# Substitutions in a minibinder against a Sphingomonas MarR-type protein

The starting design is a 78-residue, three-helix minibinder that lays its second and third helices, and the loop between them, against a mostly helical surface. Its target is an HTH marR-type domain-containing protein from Sphingomonas, possibly a single domain of it. Nothing here is measured: structures and outcomes alike are computed.

Target sequence: MFVEPRWDMLLDLYVARLKELKISVSSLCVAANIPTTTALRHIAELVQHGEIKRTPDPTDQRRAFLDLSDHTFARMNDWIDHCL

Starting design: QQEEEEEEEEWMKKVVRALEYAAEVAEEFKENGNEEKAEKVVRLIALFRPLVAAASSLSNIDTALELFEILLDRIKKQ

Here is the predicted structure of the unmutated complex.
């Protein structure tokens, strides 16, 4: 069976955005259910390609949050609208 | 191992309950003459099955269920 961890990460962030919840880098890595170094590489690629944004936690410098870019959020909204 | 098997059974019960509830919502809309909303719920059910099949872990299936519930609620409120 084919595994696509980047899609799973985007879906997790999409649902979190809809629920107005913040997702940390560490939380997303745990949810990905793949080796942490691999998960971090995927996250770095998604940030580099502008699909997600990484923002340091202003209250805890050891933590960073992830969110969909506005462009990716809009694309996923369009996907939902075309399916329904 | 026993804990994992119990989680899978609870997960499967959640999926079955969600699909059964959505089917009841669609039938209620159809009975009330709201065919547009009934059709949207049927399409949501059709979208949900491949999302669950594509999920790579139990936590991703929970995420798909959360999206399903959010979208169903939106249809009901519109």
């Amino acid at each position: 069976m084919f595994v696509e961890p980047r899609w799973d990460m985007l879906l997790d962030l999409y649902v979190a955005r809809l629920k107005e919840l913040k997702i940390s880098v560490s939380s997303l890595c745990v949810a990905a259910n793949i080796p942490t170094t691999t998960a971090l590489r995927h996250i770095a690629e998604l940030v580099q390609h502008g699909e997600i944004k990484r923002t340091p936690d202003p209250t805890d410098q050891r933590r960073a949050f992830l969110d969909l870019s506005d462009h990716t959020f809009a694309r996923m909204n369009d996907w939902i609208d075309h399916c329904l | 191992q026993q804990e994992e098997e119990e989680e899978e059974e609870e997960w499967m019960k959640k999926v079955v309950r969600a699909l059964e509830y959505a089917a009841e919502v669609a039938e209620e809309f159809k009975e009330n003459g709201n065919e547009e909303k009934a059709e949207k719920v049927v399409r949501l059910i059709a979208l949900f099955r491949p999302l669950v099949a594509a999920a790579s872990s139990l936590s991703n299936i929970d995420t798909a269920l959360e999206l399903f519930e959010i979208l169903l609620d939106r249809i009901k409120k519109q």

Along binder helix 3, Asn60, Thr63, Glu66, Leu67 and Ile70 follow the target helix from Asp8 to Lys19. Binder Arg43, Leu44, Leu47 and Leu71 gather around the target's C-terminal end, while binder Ser56 reaches target Val3 and Asp8. Each variant is compared with the working design, the best so far.

## S56N + T63V

Binder Ser56 touches target Val3 and hydrogen-bonds to Asp8; binder Thr63 rests against target Leu11, Asp12 and Val15, hydrogen-bonding to Asp12. The prediction is essentially unchanged, and neither substitution is kept. Both new side chains preserve the packing without the hydrogen bonds, suggesting that those bonds add little net benefit.

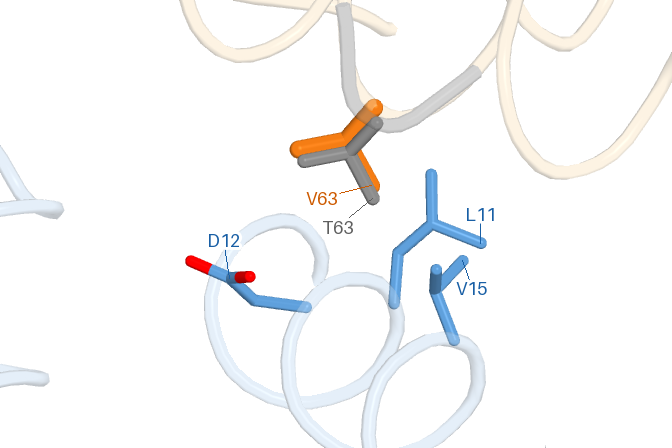
T63V beside target Leu11, Asp12 and Val15, with the old side chain gray, the new one orange and target residues blue. The close-ups each come from a single predicted structure, whose polar contacts are dashed; the text counts only contacts that most of the models share.

## L44R + A53K + E66Q

Binder Leu44 contacts target Leu84, binder Ala53 has no consistent partner, and binder Glu66 touches target Val15 and forms a salt bridge with Lys19. This variant comes out behind in the prediction and is dropped. It has no reliable placement. Glutamine cannot form the salt bridge, which may matter, but so may the added positive charges.

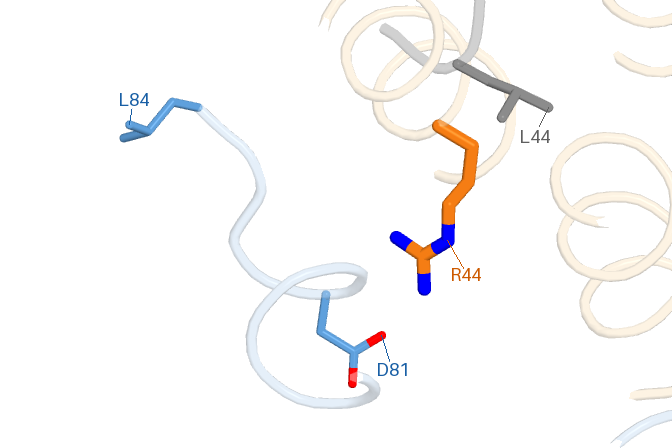
L44R near target Asp81 and Leu84.

## L51A + L71F

Binder Leu51 grazes target Trp79, and binder Leu71 sits against target Ile80 and Leu84. The pair underperforms in silico and is set aside. The binding mode becomes uncertain; shrinking one leucine while enlarging another may upset the fit between the helices.

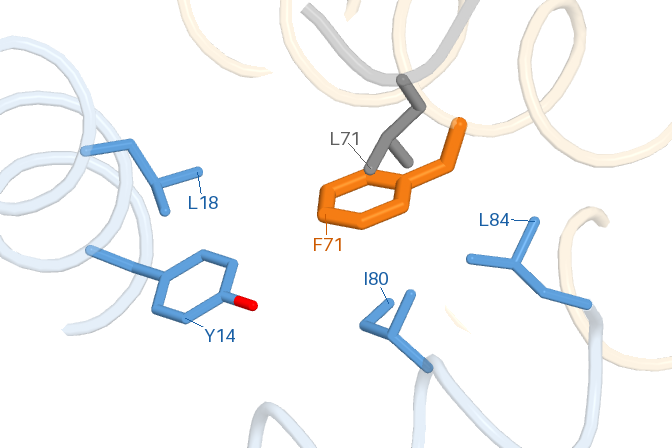
L71F among target Tyr14, Leu18, Ile80 and Leu84.

## R17E + S57N + E66D

Binder Arg17, on helix 1, makes no lasting target contact. Loop residue Ser57 brushes target Ala31 and Asn33, and binder Glu66 meets target Val15 and Lys19. The combination is predicted to bind more tightly and becomes the working design. Asn57 settles against target Asn33, Asp66 keeps the salt bridge but leaves Val15, and Glu17 remains unengaged. Closer loop packing is a plausible cause, though no substitution is isolated.

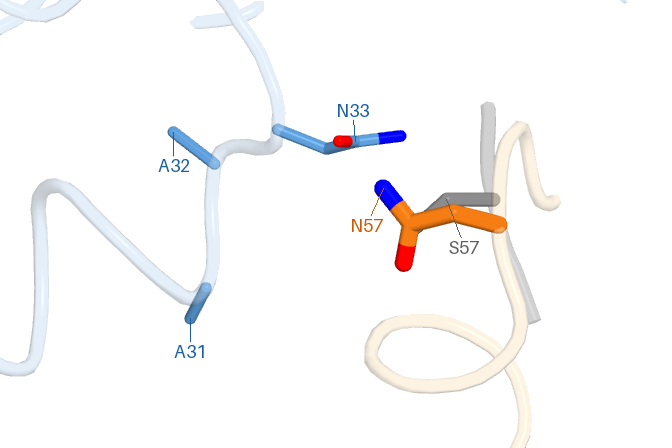
S57N beside target Ala31, Ala32 and Asn33.

## R43I + L47K

On binder helix 2, Arg43 touches target Leu84 and hydrogen-bonds to its backbone, while Leu47 lies against target Trp79 and Cys83. The predicted loss is large, so the working design stands. No dependable complex emerges. Isoleucine's side chain cannot make the hydrogen bond, and lysine brings charge to a hydrophobic patch; either could be responsible.

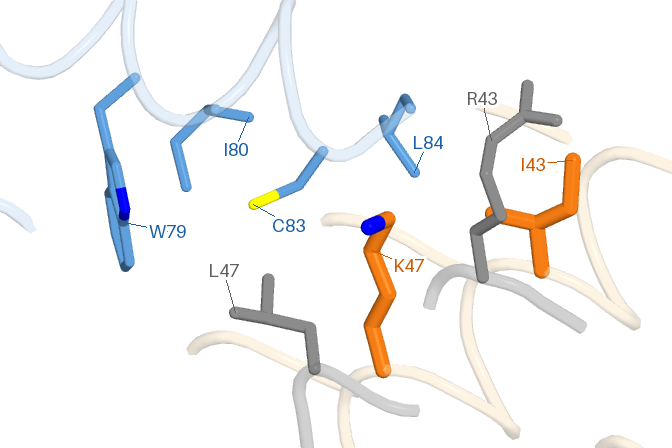
L47K and R43I with target Trp79, Ile80, Cys83 and Leu84.

## R43V + L67V + L71I

Binder Arg43 holds target Leu84, binder Leu67 contacts target Tyr14 and Val15, and binder Leu71 contacts target Ile80. The variant falls far behind in the prediction and is discarded. Its position on the target is unresolved. Three β-branched residues may strain the helices and reshape their packing, besides removing the hydrogen-bond donor at 43.

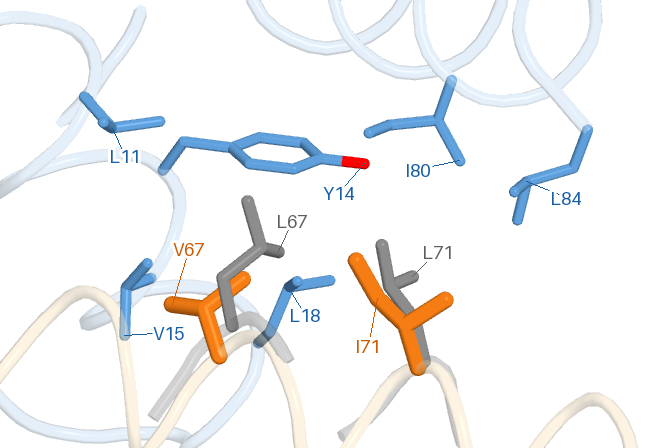
L67V and L71I, laid onto the earlier design's pose, near target Tyr14, Val15, Ile80 and Leu84.

## A54Y + S56F

Binder Ala54, at the end of helix 2, has no regular partner, and Ser56 now only skims target Asp8. Together these substitutions are expected to hurt, and neither is retained. Tyr54 reaches target Trp7, but Phe56 finds no stable contact. Two aromatic rings may be too bulky around this turn.

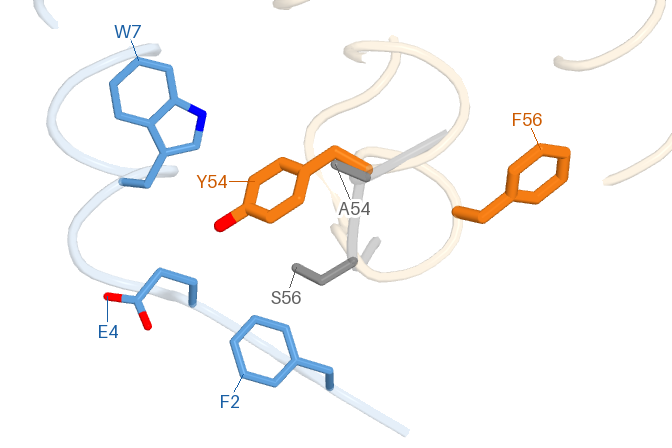
S56F and A54Y near target Phe2, Glu4 and Trp7, with the old binder laid onto the new pose.

## A54T

Here the unengaged binder Ala54 changes alone. The result is a predicted gain, and Thr54 joins the working design. It makes only glancing contact with target Phe2, which may contribute but hardly explains the gain.

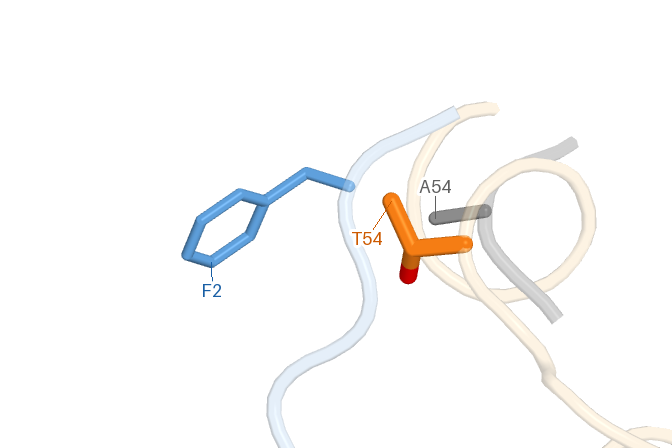
A54T beside target Phe2.

## S56G

In the current binder's loop, Ser56 leans on target Val3. With glycine there, the design is predicted to bind more weakly, so serine stays. Gly56 has no persistent contact, and the likely costs are lost packing and a more flexible loop.

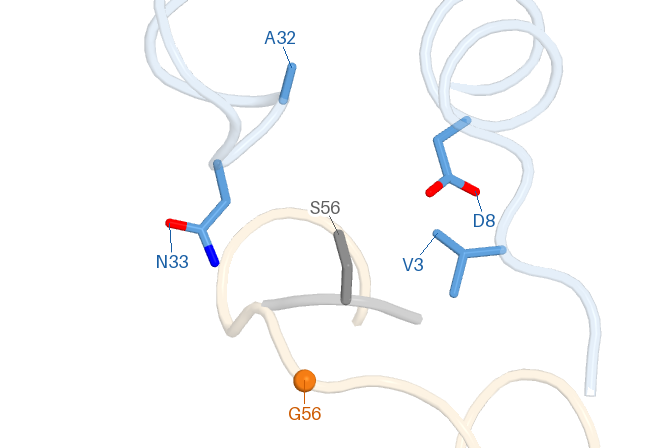
S56G with target Val3, Asp8, Ala32 and Asn33.

## L47M

Binder Leu47 covers target Trp79 and Cys83. Methionine comes out level in the prediction and is not adopted. It keeps both contacts and adds target Ile80; binder Leu67 gains target Trp79, while binder Asn57 loses a hydrogen bond to the backbone of target Ala31. These changes may cancel, and the patch seems to accept either hydrophobic residue.

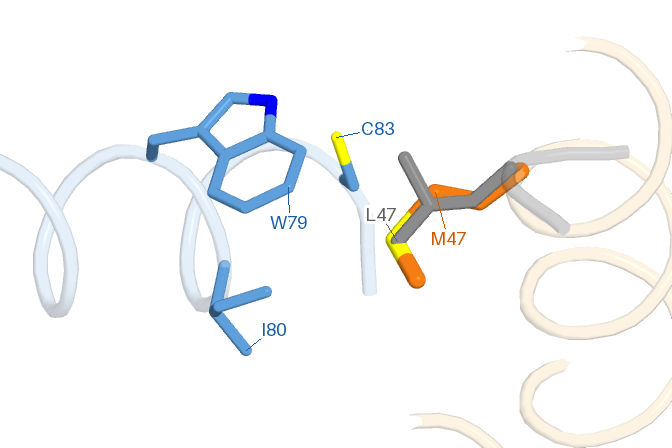
L47M against target Trp79, Ile80 and Cys83.

## T54S

Binder Thr54 lightly touches target Phe2. Serine makes no appreciable difference in silico, and threonine remains. Ser54 grazes target Met1 and Phe2, suggesting that threonine's methyl group is dispensable and a small hydroxyl-bearing residue suffices.

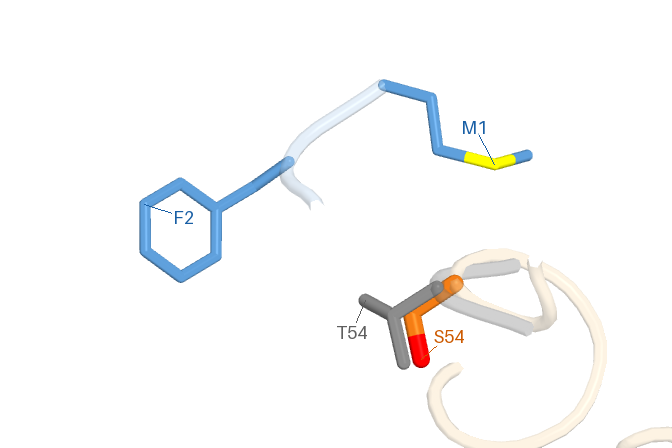
T54S beside target Met1 and Phe2.

## A55V + N57Q + N60E

Binder Ala55 has no steady partner, binder Asn57 bonds to the backbone of target Ala31 and touches Asn33, and binder Asn60 abuts target Asp8. The variant underperforms by a wide margin in silico and is dropped. Val55 stays unengaged, Gln57 merely brushes target Ala32 and Asn33, and Glu60 lies near target Asp12, against which binder Thr63 no longer packs. Charge repulsion and a loosened loop probably both contribute.

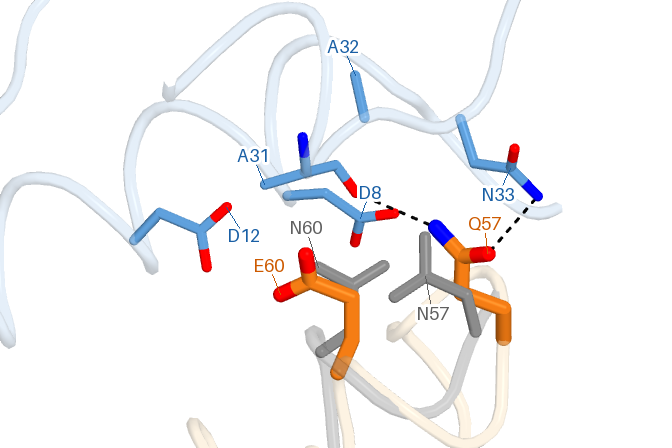
N57Q and N60E with target Asp8, Asp12, Ala31, Ala32 and Asn33.

## R43N + S59N + T63V

Binder Arg43 bonds to target Leu84, and binder Ser59 just reaches target Ala31. Binder Thr63 contacts target Leu11, Asp12 and Val15, hydrogen-bonding to the aspartate. This set comes out ahead in the prediction and is carried forward. Asn43 preserves arginine's contacts and Val63 preserves threonine's packing. Asn59 hydrogen-bonds to target Asp12 and rests on Ala31, although binder Asn57 loses its backbone bond there. Asn59 may be taking over the polar role of Thr63, leaving valine to suit its hydrophobic neighbors.

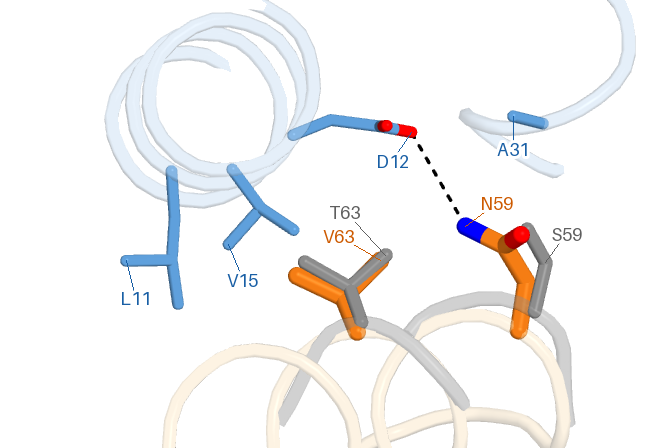
T63V and S59N with target Leu11, Asp12, Val15 and Ala31.

## Q1S + P50F

Neither the binder's N-terminal Gln1 nor Pro50 in helix 2 consistently touches the target. The pair outperforms the working design in silico, and both are kept. The new residues are equally unengaged, and binder Asn60 loses a hydrogen bond to target Asp8, so contacts do not explain the result. Removing a proline may stabilize helix 2.

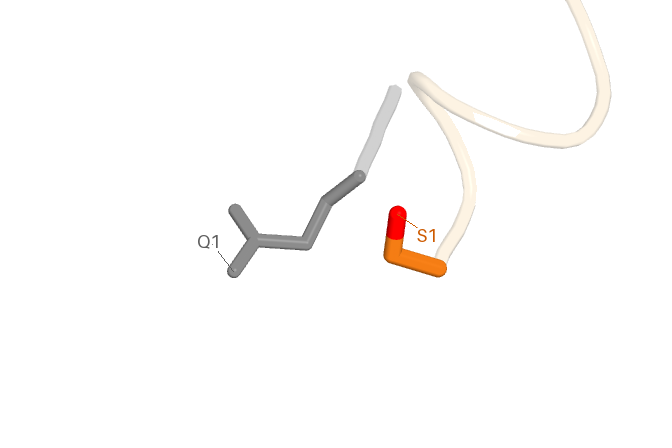
Q1S, with no target residue close enough to be drawn.

## N43E + D66S

Binder Asn43 hydrogen-bonds to the backbone of target Leu84, and binder Asp66 pairs with target Lys19. Replacing both brings a predicted loss, leaving the working design as it is. Glu43 still touches Leu84 without the bond, and Ser66 only skims target Val15 and Lys19. Losing either polar link could account for this.

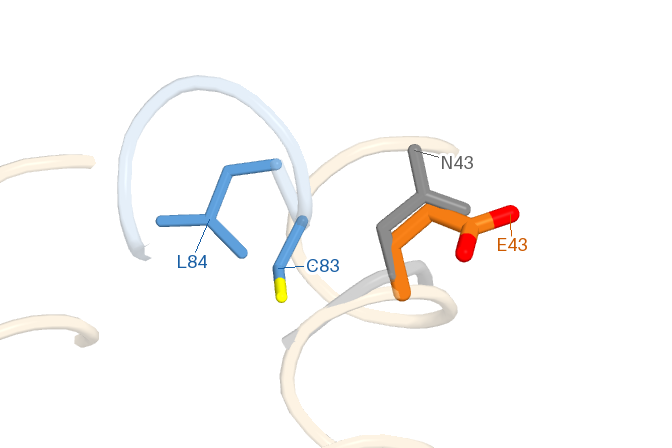
N43E beside target Cys83 and Leu84.

## L44A + S56A

Binder Leu44 rests on target Leu84, while binder Ser56 touches target Val3 and hydrogen-bonds to Asp8. The double alanine variant is predicted to bind more tightly and is adopted. Ala44 has only slight contact with target Leu84, as does Ala56 with target Met1 and Val3. Binder Leu51 now meets target Leu11, while binder Leu67 leaves target Tyr14. Smaller side chains may let the binder settle into a better fit.

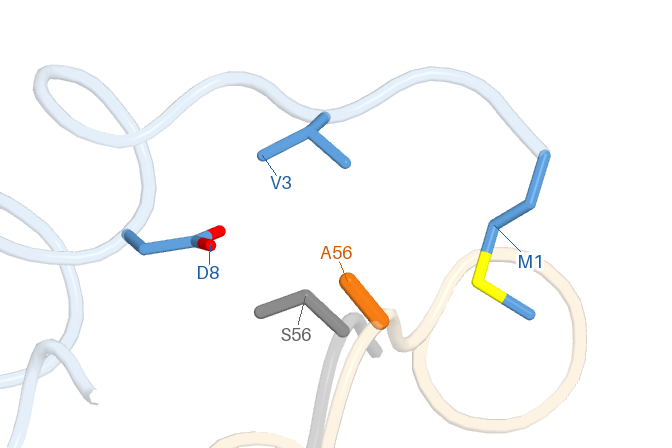
S56A near target Met1, Val3 and Asp8.

## Q1S + R17E + R43N + L44A + P50F + A54T + S56A + S57N + S59N + T63V + E66D

The best design overall carries these substitutions. It comes out far ahead of the start in the prediction, with a confidently modelled interface.

Final design: SQEEEEEEEEWMKKVVEALEYAAEVAEEFKENGNEEKAEKVVNAIALFRFLVATAANLNNIDVALDLFEILLDRIKKQ

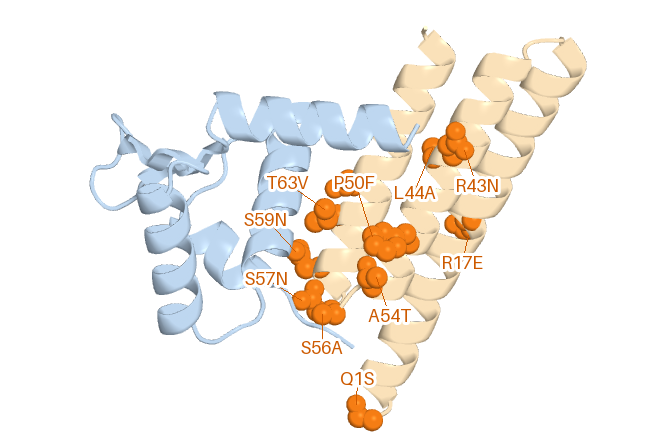
The final complex, with the target pale blue, the binder pale orange and side chains that differ from the start as orange spheres.

The predictions favor a hydrophobic center. Binder Leu47 covers target Trp79 and Cys83; binder Leu51, Val63, Leu67, Ile70 and Leu71 together cover target Leu11, Val15, Leu18 and Ile80. Around this they favor polar links: a hydrogen-bond donor at 43 for the backbone of target Leu84, asparagine at 59 for target Asp12, and an acid at 66 for target Lys19. Near the binder's loop, modest side chains fare best: threonine or serine at 54, alanine at 56 and asparagine at 57.

Glycine at 56 is expected to hurt on its own. The other cautions come from combined substitutions and are less certain: the predictions disfavor charge at 47, an acid at 60 near target Asp12, paired aromatics at 54 and 56, and replacing the leucines at 67 and 71 with β-branched residues.